Target: IS3 family transposase from Arthrobacter, possibly a single domain of it.

Target sequence: MLNRQFETATKHTKWATDVTEFTVGASKIYVSPVLDLHDNRIVSVMAGPSPSVKMVTDGLRTAISGLAPNERPLVHSDQGFQYRHTLWQDTLRGAGLTQSMSRKGTCLDNAAMEGFFSHLKEEWFRIQQPSTVEQFHIGLTEYLRWWNSTRIQQRLGYLSPDEYLAQTLATA

Starting minibinder: DDDDDDDDDELYILTQLIARARTRDEFRALLRRFFEVLRRSGYGDDGYFQIVFDPNGDDVILPSPSR

In silico complex, binder last:
Amino acid sequence: MLNRQFETATKHTKWATDVTEFTVGASKIYVSPVLDLHDNRIVSVMAGPSPSVKMVTDGLRTAISGLAPNERPLVHSDQGFQYRHTLWQDTLRGAGLTQSMSRKGTCLDNAAMEGFFSHLKEEWFRIQQPSTVEQFHIGLTEYLRWWNSTRIQQRLGYLSPDEYLAQTLATA
Amino acid sequence: DDDDDDDDDELYILTQLIARARTRDEFRALLRRFFEVLRRSGYGDDGYFQIVFDPNGDDVILPSPSR
């Protein structure tokens, strides 16, 4: 059980992932990010009409494809059916990565992801109110780029995730 | 559309332009065009899209992988 710290000294040491739902007109859209807990960067996002095991596993494979050979993040999630599925677990094992899952009610392990979802919904979705699936995907992409490149965060010393990563790489 | 294979070339070019977009309006217009070409070309027919952020500055928007 990992419920202590989500801060790490270097990138790609610990990732968090989860799925949240949006309603856009008559459609539901599910969003599954991979978040690097070192710098609070969004590494990848899957978005689509179903919270399937395939969706989250494809997103994991894509995130893994960006790792250097010596980078082996622990991948943390809740206990959702997607993360208990053999496809997800075999993908992690095949990449040599360690899985972590939180028990219900252990908010520290998921706090960064829950915070991200809250900001995404409050800062973008509730305000912009995209009315079509296309508008949703365009706005989501714009928000995610802004989150990484521009959105300052108190935990990062009032730097954006990209600025924080660049600073820690320069002092390493 | 003279040639449907040109959609793959257009998606590649759009990905490069999106990464270099200098204004919010340019970024949004390029994304709208990108999703239009994706829909026309049949990519993402299973309904998933993925967005990958490269710390070296090359953001990529991809259709869902073919199974």

All structures and binding outcomes here were predicted by computer, and none was measured.

## Round 1: Y48H/F53R

The calculation disfavored Y48H/F53R, and the starting design remained the template. On the binder's first strand, Y48 had rested against target M46 and M55, while F53 lay against target I42, L144 and R145 and paired its backbone with V43. The variant could not be placed reliably. Making either of these largely hydrophobic contacts more polar may have been responsible.

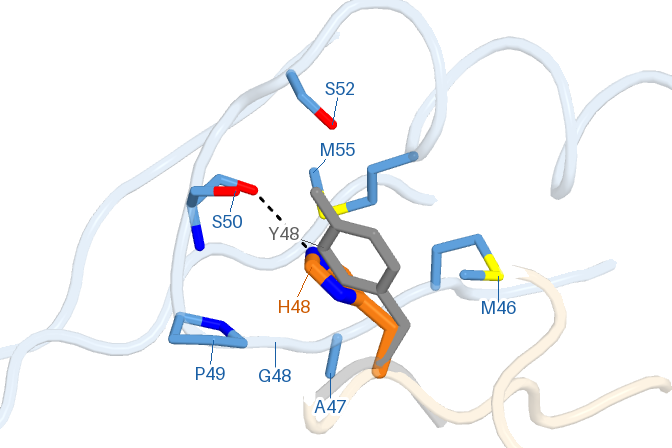
Y48H is shown near target M46 and M55, with the old side chain gray, the new one orange and target residues blue. Throughout, dashed lines are the polar contacts of just the one model drawn; the description keeps to bonds found in a majority of the models.

## Round 2: F35N

F35N was disfavored and dropped. F35, in the binder's second helix, had covered target H137 and I138, and with asparagine the model found no dependable binding mode. A small amide probably could not replace the ring's nonpolar surface.

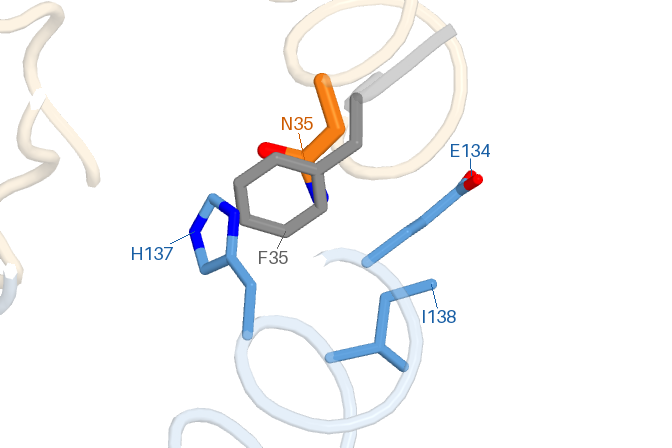
F35N is shown with target E134, H137 and I138.

## Round 3: F27N

The calculation went against F27N, leaving the template unchanged. In the same binder helix, F27 had lain across target T141, E142 and R145. The variant's placement was uncertain, perhaps because asparagine was too short to span those side chains.

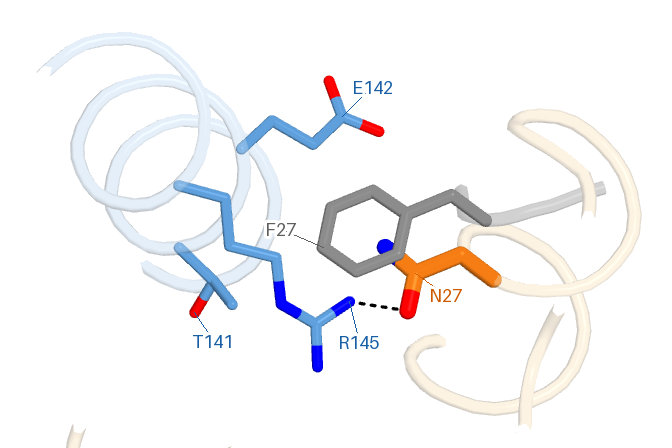
F27N is shown beside target T141, E142 and R145.

## Round 4: F27Y

F27Y was favored and became the template. The binder's tyrosine stayed against target E142 and R145, though it no longer touched T141. A ring with a polar tip may suit these charged neighbors, but no new hydrogen bond appeared to explain the gain.

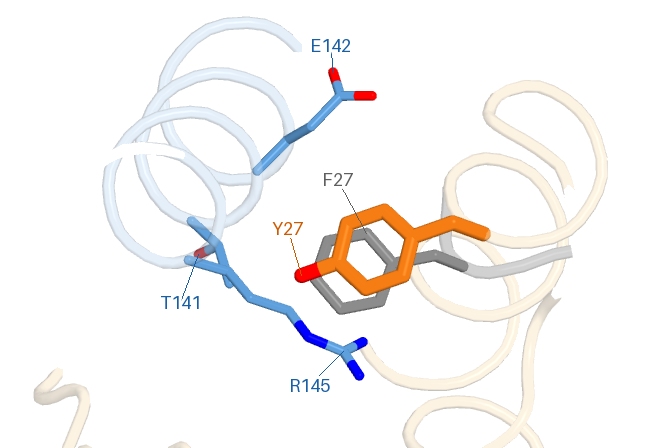
F27Y is shown with target T141, E142 and R145.

## Round 5: F49Y/Q50L

The calculation favored F49Y/Q50L, and both replacements in the binder's first strand were carried forward. Y49 kept the backbone pairing with target A47 and the contacts with A47 and H137, adding a hydrogen bond to H137. L50 gave up glutamine's hydrogen bond to target T62 but still sat against M46 and T62, a plausible setting for a hydrophobic side chain. Nearby, binder Y48 traded target G48 and P49 for contact and a hydrogen bond with D58. Neither replacement could be credited alone.

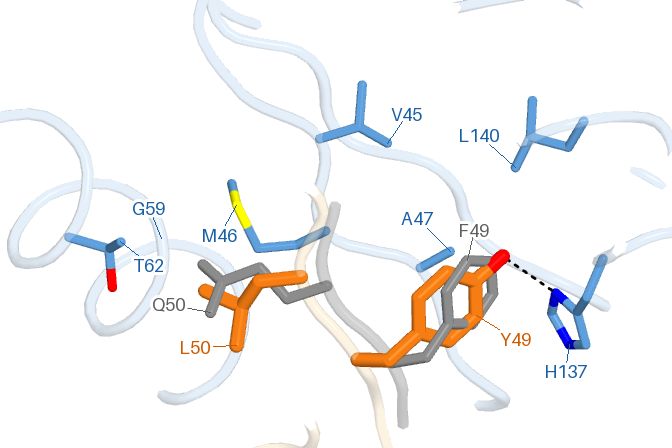
F49Y/Q50L is shown with target residues including M46, A47, T62 and H137.

## Round 6: P63I

P63I was strongly disfavored and was not kept. Neither residue at this position in the binder's second strand touched the target consistently, so contacts did not explain the result. Proline may have helped hold the local backbone in shape.

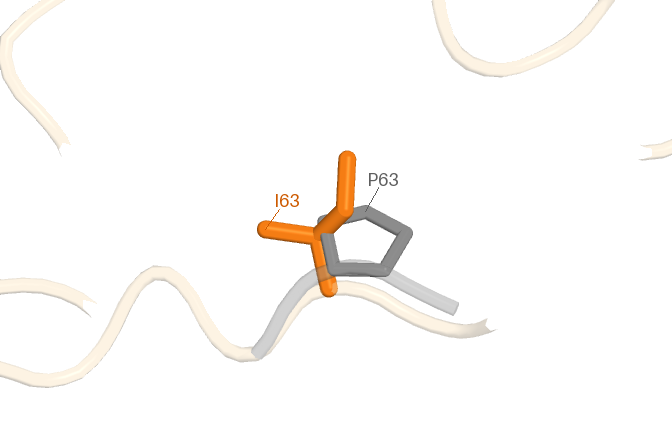
P63I is shown with no target residue near enough to draw.

## Round 7: Y27R/G47K

Y27R/G47K left the calculation essentially unmoved, and the template stayed. Binder R27 still lay against target R145, bringing like charges together, but lost tyrosine's contact with E142. In the binder's loop, K47 only grazed target G48 and P49, as glycine had. Binder D59 gained contact with target R145, while binder L31 and R32 lost target T141 and I138, respectively. Opposing effects may have canceled.

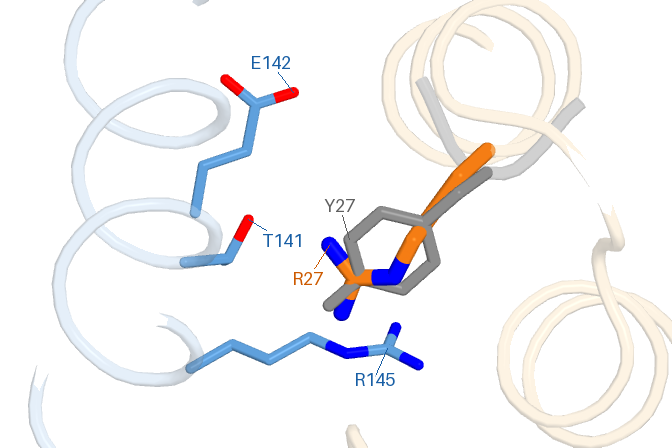
Y27R is shown near target T141, E142 and R145.

## Round 8: G47D

G47D was favored by the calculation and joined the template. The aspartate only brushed target A47, G48 and P49, so any benefit was probably indirect. Binder Y27 gained contact with target T141, binder F35 with target E134, and binder D45 with target V133. Binder Y48 lost its interactions with target D58, and binder Y49 its packing against target A47. Replacing a flexible glycine may have adjusted how the binder sat.

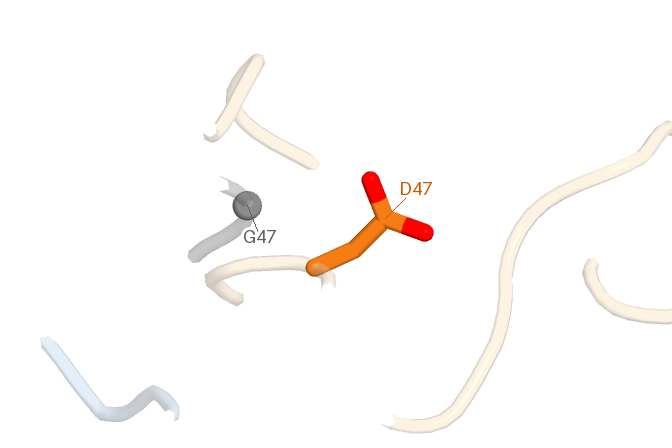
G47D is shown without target residues, none being close enough.

## Round 9: S64I

The calculation favored S64I, which was carried forward. Both serine and isoleucine at this position in the binder's second strand touched target M46. The larger, nonpolar isoleucine likely covered the methionine better, and its branched shape also suits a strand.

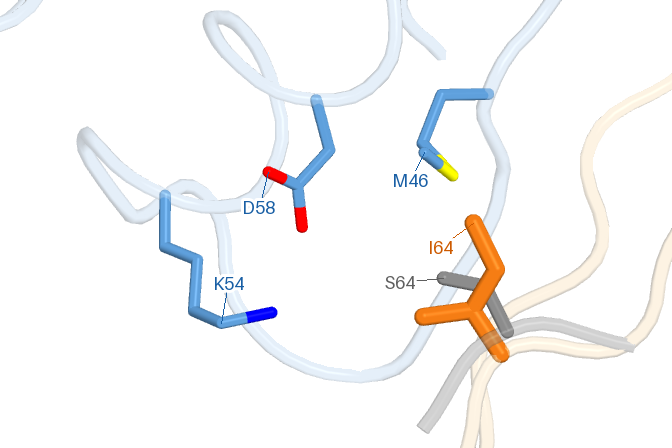
S64I is shown with target M46, K54 and D58.

## Round 10: F53W

F53W was heavily disfavored and discarded. Binder F53 had fitted against target I42, L144 and R145, with backbone hydrogen bonds to R41 and V43. Tryptophan yielded no trustworthy model of the complex. Its larger ring may have overfilled the site and disturbed the strand pairing.

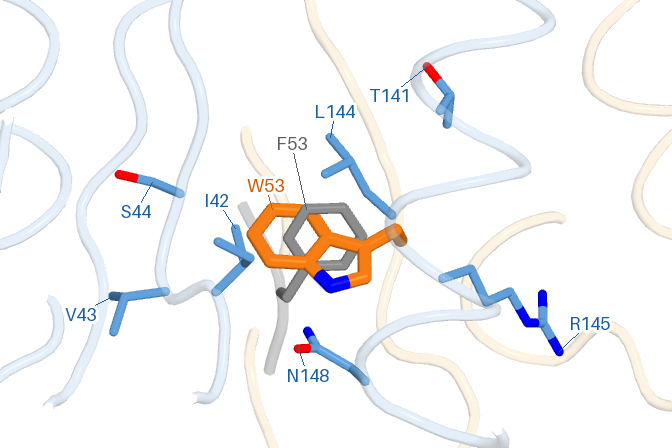
F53W is laid onto the earlier design's pose, with target residues including I42, V43, L144 and R145.

## Round 11: A21E

The calculation disfavored A21E, so the template kept alanine. Glutamate in this binder loop only skimmed target R145, as alanine had, and formed no salt bridge. Binder R24 and I51 gained contact with target W146 and V45, respectively, but the backbone of binder I18 lost its hydrogen bond to target R145. That loss may have outweighed the additions.

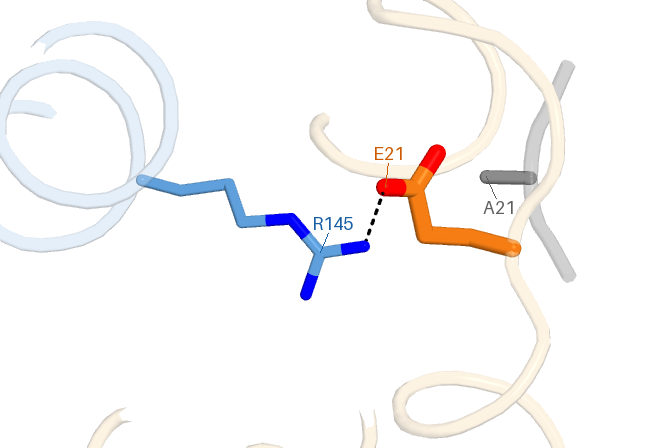
A21E is shown near target R145.

## Round 12: T23S

T23S made no real difference to the calculation and was not adopted. Neither of these similar residues made lasting contact with the target from this binder loop.

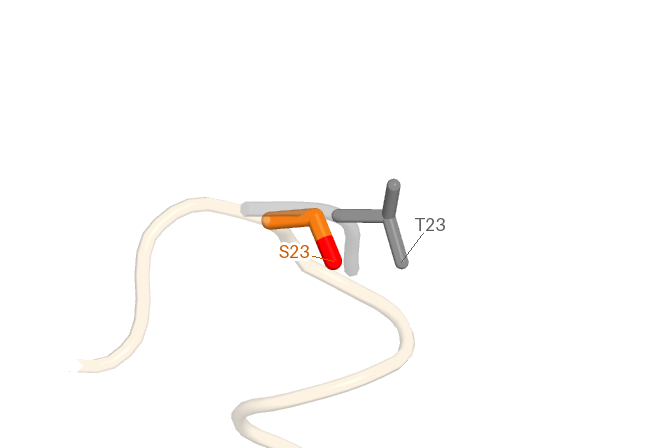
T23S is shown with no target residue in range.

## Round 13: I64K

I64K was strongly disfavored, and isoleucine stayed. The binder's lysine lost the contact with target M46, and the backbone hydrogen bond from binder I18 to target R145 also disappeared. Together with round 9, this suggested that the methionine prefers a nonpolar partner.

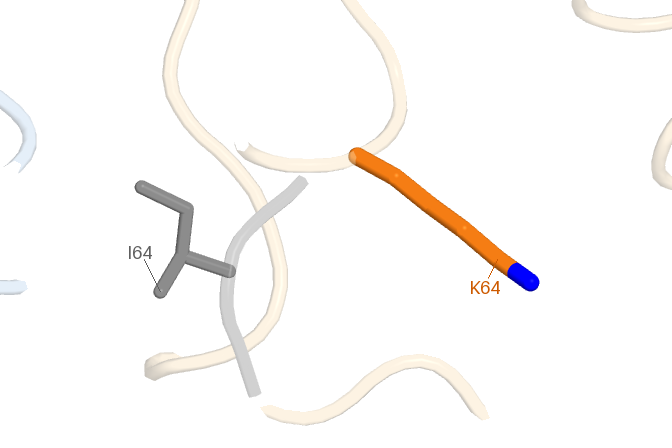
I64K is shown with the old binder laid onto the new pose and no target residue close enough to draw.

## Round 14: R24S

The calculation was indifferent to R24S, and the template was retained. Serine in the binder's second helix hardly reached target E142, with which arginine had formed a salt bridge. That bridge seemed dispensable, perhaps because binder R28 also paired with E142.

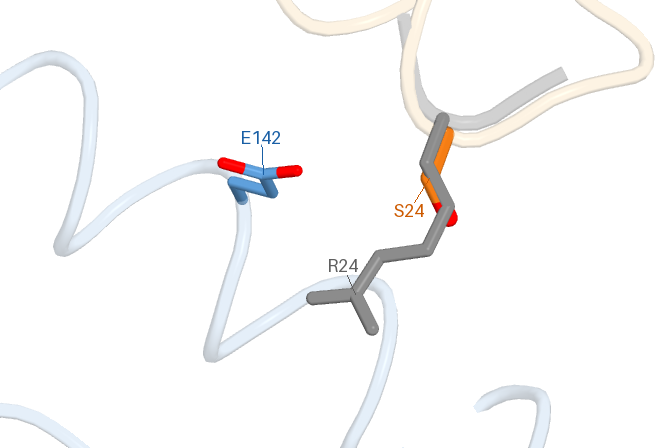
R24S is shown beside target E142.

## Round 15: R28Y/D45I

R28Y/D45I was sharply disfavored, and neither replacement was kept. R28, in the binder's second helix, had formed a salt bridge with target E142, and binder loop residue D45 had touched target V133. No reliable arrangement emerged for the variant. Losing the bridge or altering the loop could each have been the cause.

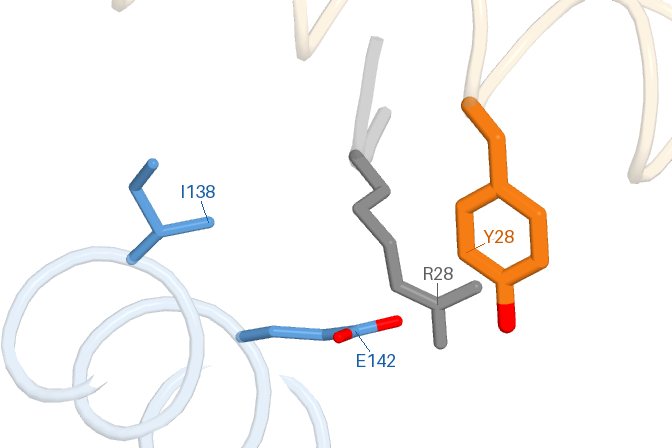
R28Y is laid onto the earlier design's pose near target I138 and E142.

## Round 16: D59Y

The calculation disfavored D59Y, and it was set aside. Aspartate in this binder loop had made only glancing contact with target R145, whereas tyrosine settled against T141 and R145. However, the backbone hydrogen bonds from binder I18 to target R145 and from binder F53 to target R41 were lost, as was binder P55's contact with R41. Binder D54 gained a backbone hydrogen bond to that arginine. The ring seemingly won its place at the expense of existing interactions.

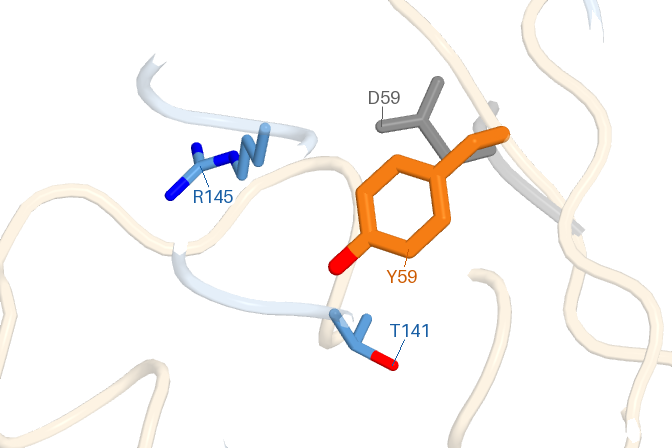
D59Y is shown with target T141 and R145.

## Round 17: D46E

D46E was neither favored nor disfavored, so the template stood. Both acidic side chains in this binder loop scarcely met target P49, and the extra length found no new partner.

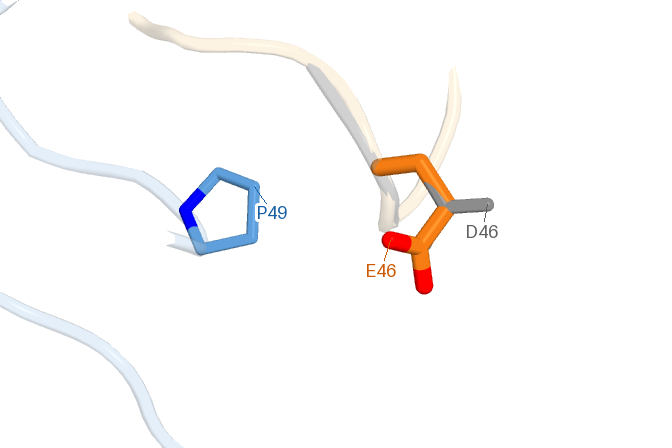
D46E is shown near target P49.

## Round 18: D7N

The calculation treated D7N much like the template, which was retained. This position in the binder's first helix made no sustained target contact with or without its charge. A new contact between binder I51 and target V45 brought no evident benefit.

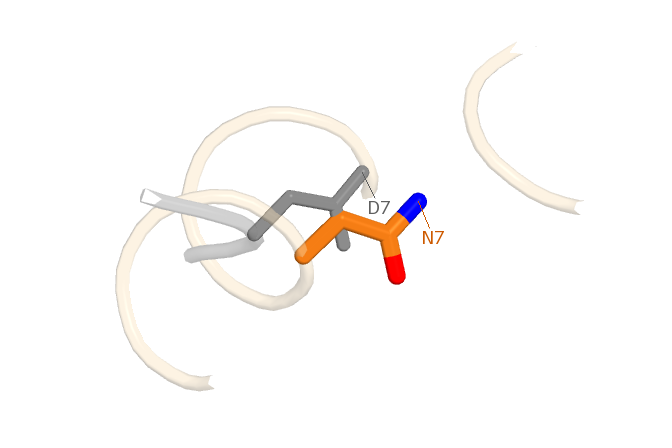
D7N is shown with no target residue nearby.

## Round 19: Y27Q

Y27Q was disfavored by the calculation, and tyrosine stayed. The binder's glutamine still touched target E142 and R145 and added a hydrogen bond to R145. That arginine also gained a hydrogen bond with the backbone of binder A19 and a salt bridge with binder D59. These polar additions apparently did not make up for the ring's broad surface.

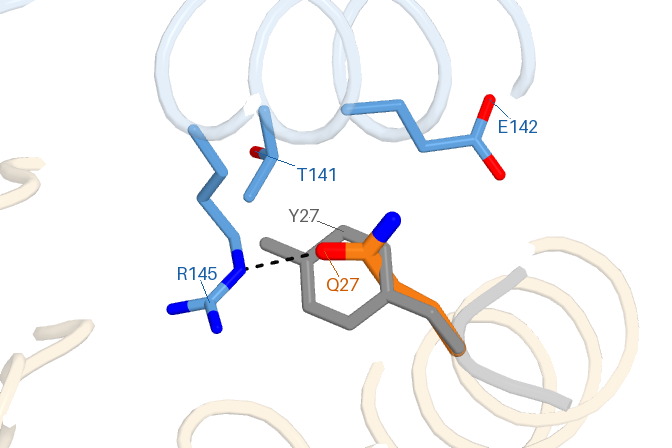
Y27Q is shown with target T141, E142 and R145.

## The final design

The best design was the template from round 9, carrying F27Y/G47D/F49Y/Q50L/S64I. The calculation favored it far above the starting design, and its interface was modelled with confidence.

Final sequence: DDDDDDDDDELYILTQLIARARTRDEYRALLRRFFEVLRRSGYGDDDYYLIVFDPNGDDVILPIPSR

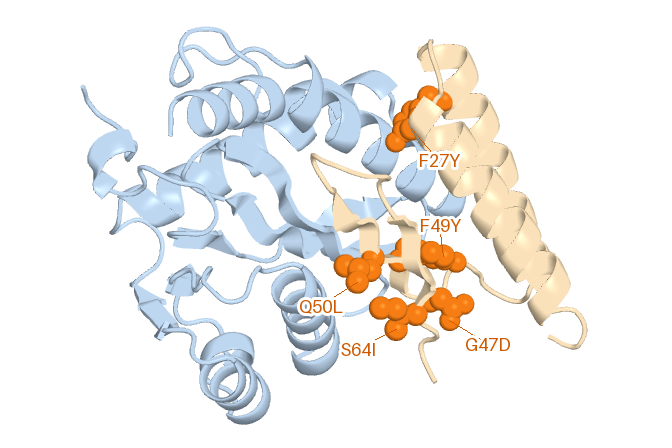
The final complex is shown with the target pale blue, the binder pale orange and side chains that differ from the start as orange spheres.

## What the target wants

The predictions favored a binder strand pairing with target V43, V45 and A47 through the backbones of binder F53, I51 and Y49. Its side chains were aromatic or hydrophobic: F53 against target I42, L144 and R145, I51 against T141, and Y49 against H137. Binder Y48, L50 and I64 gathered around target M46, and isoleucine was preferred at 64 over serine or lysine. The support for Y49 and L50 came only as a pair.

From the binder's second helix, the predictions favored large side chains across the target helix. Tyrosine did best at binder position 27, over target E142 and R145, and both amides were disfavored there. Binder F35 was preferred to asparagine over target H137 and I138, with binder L31 covering I138 and T141. Binder R24 and R28 formed salt bridges with target E142, and binder R39 with target E134, although R24 was expendable. Aspartate was favored over glycine at binder position 47, probably indirectly.

The predictions argued against enlarging binder F53 to tryptophan, replacing P63 with isoleucine, or swapping interface rings for amides. They also disfavored the variants that lost the hydrogen bond between binder I18's backbone and target R145, even when new contacts formed. Modest changes at binder positions 7, 23 and 46 made little difference to predicted binding.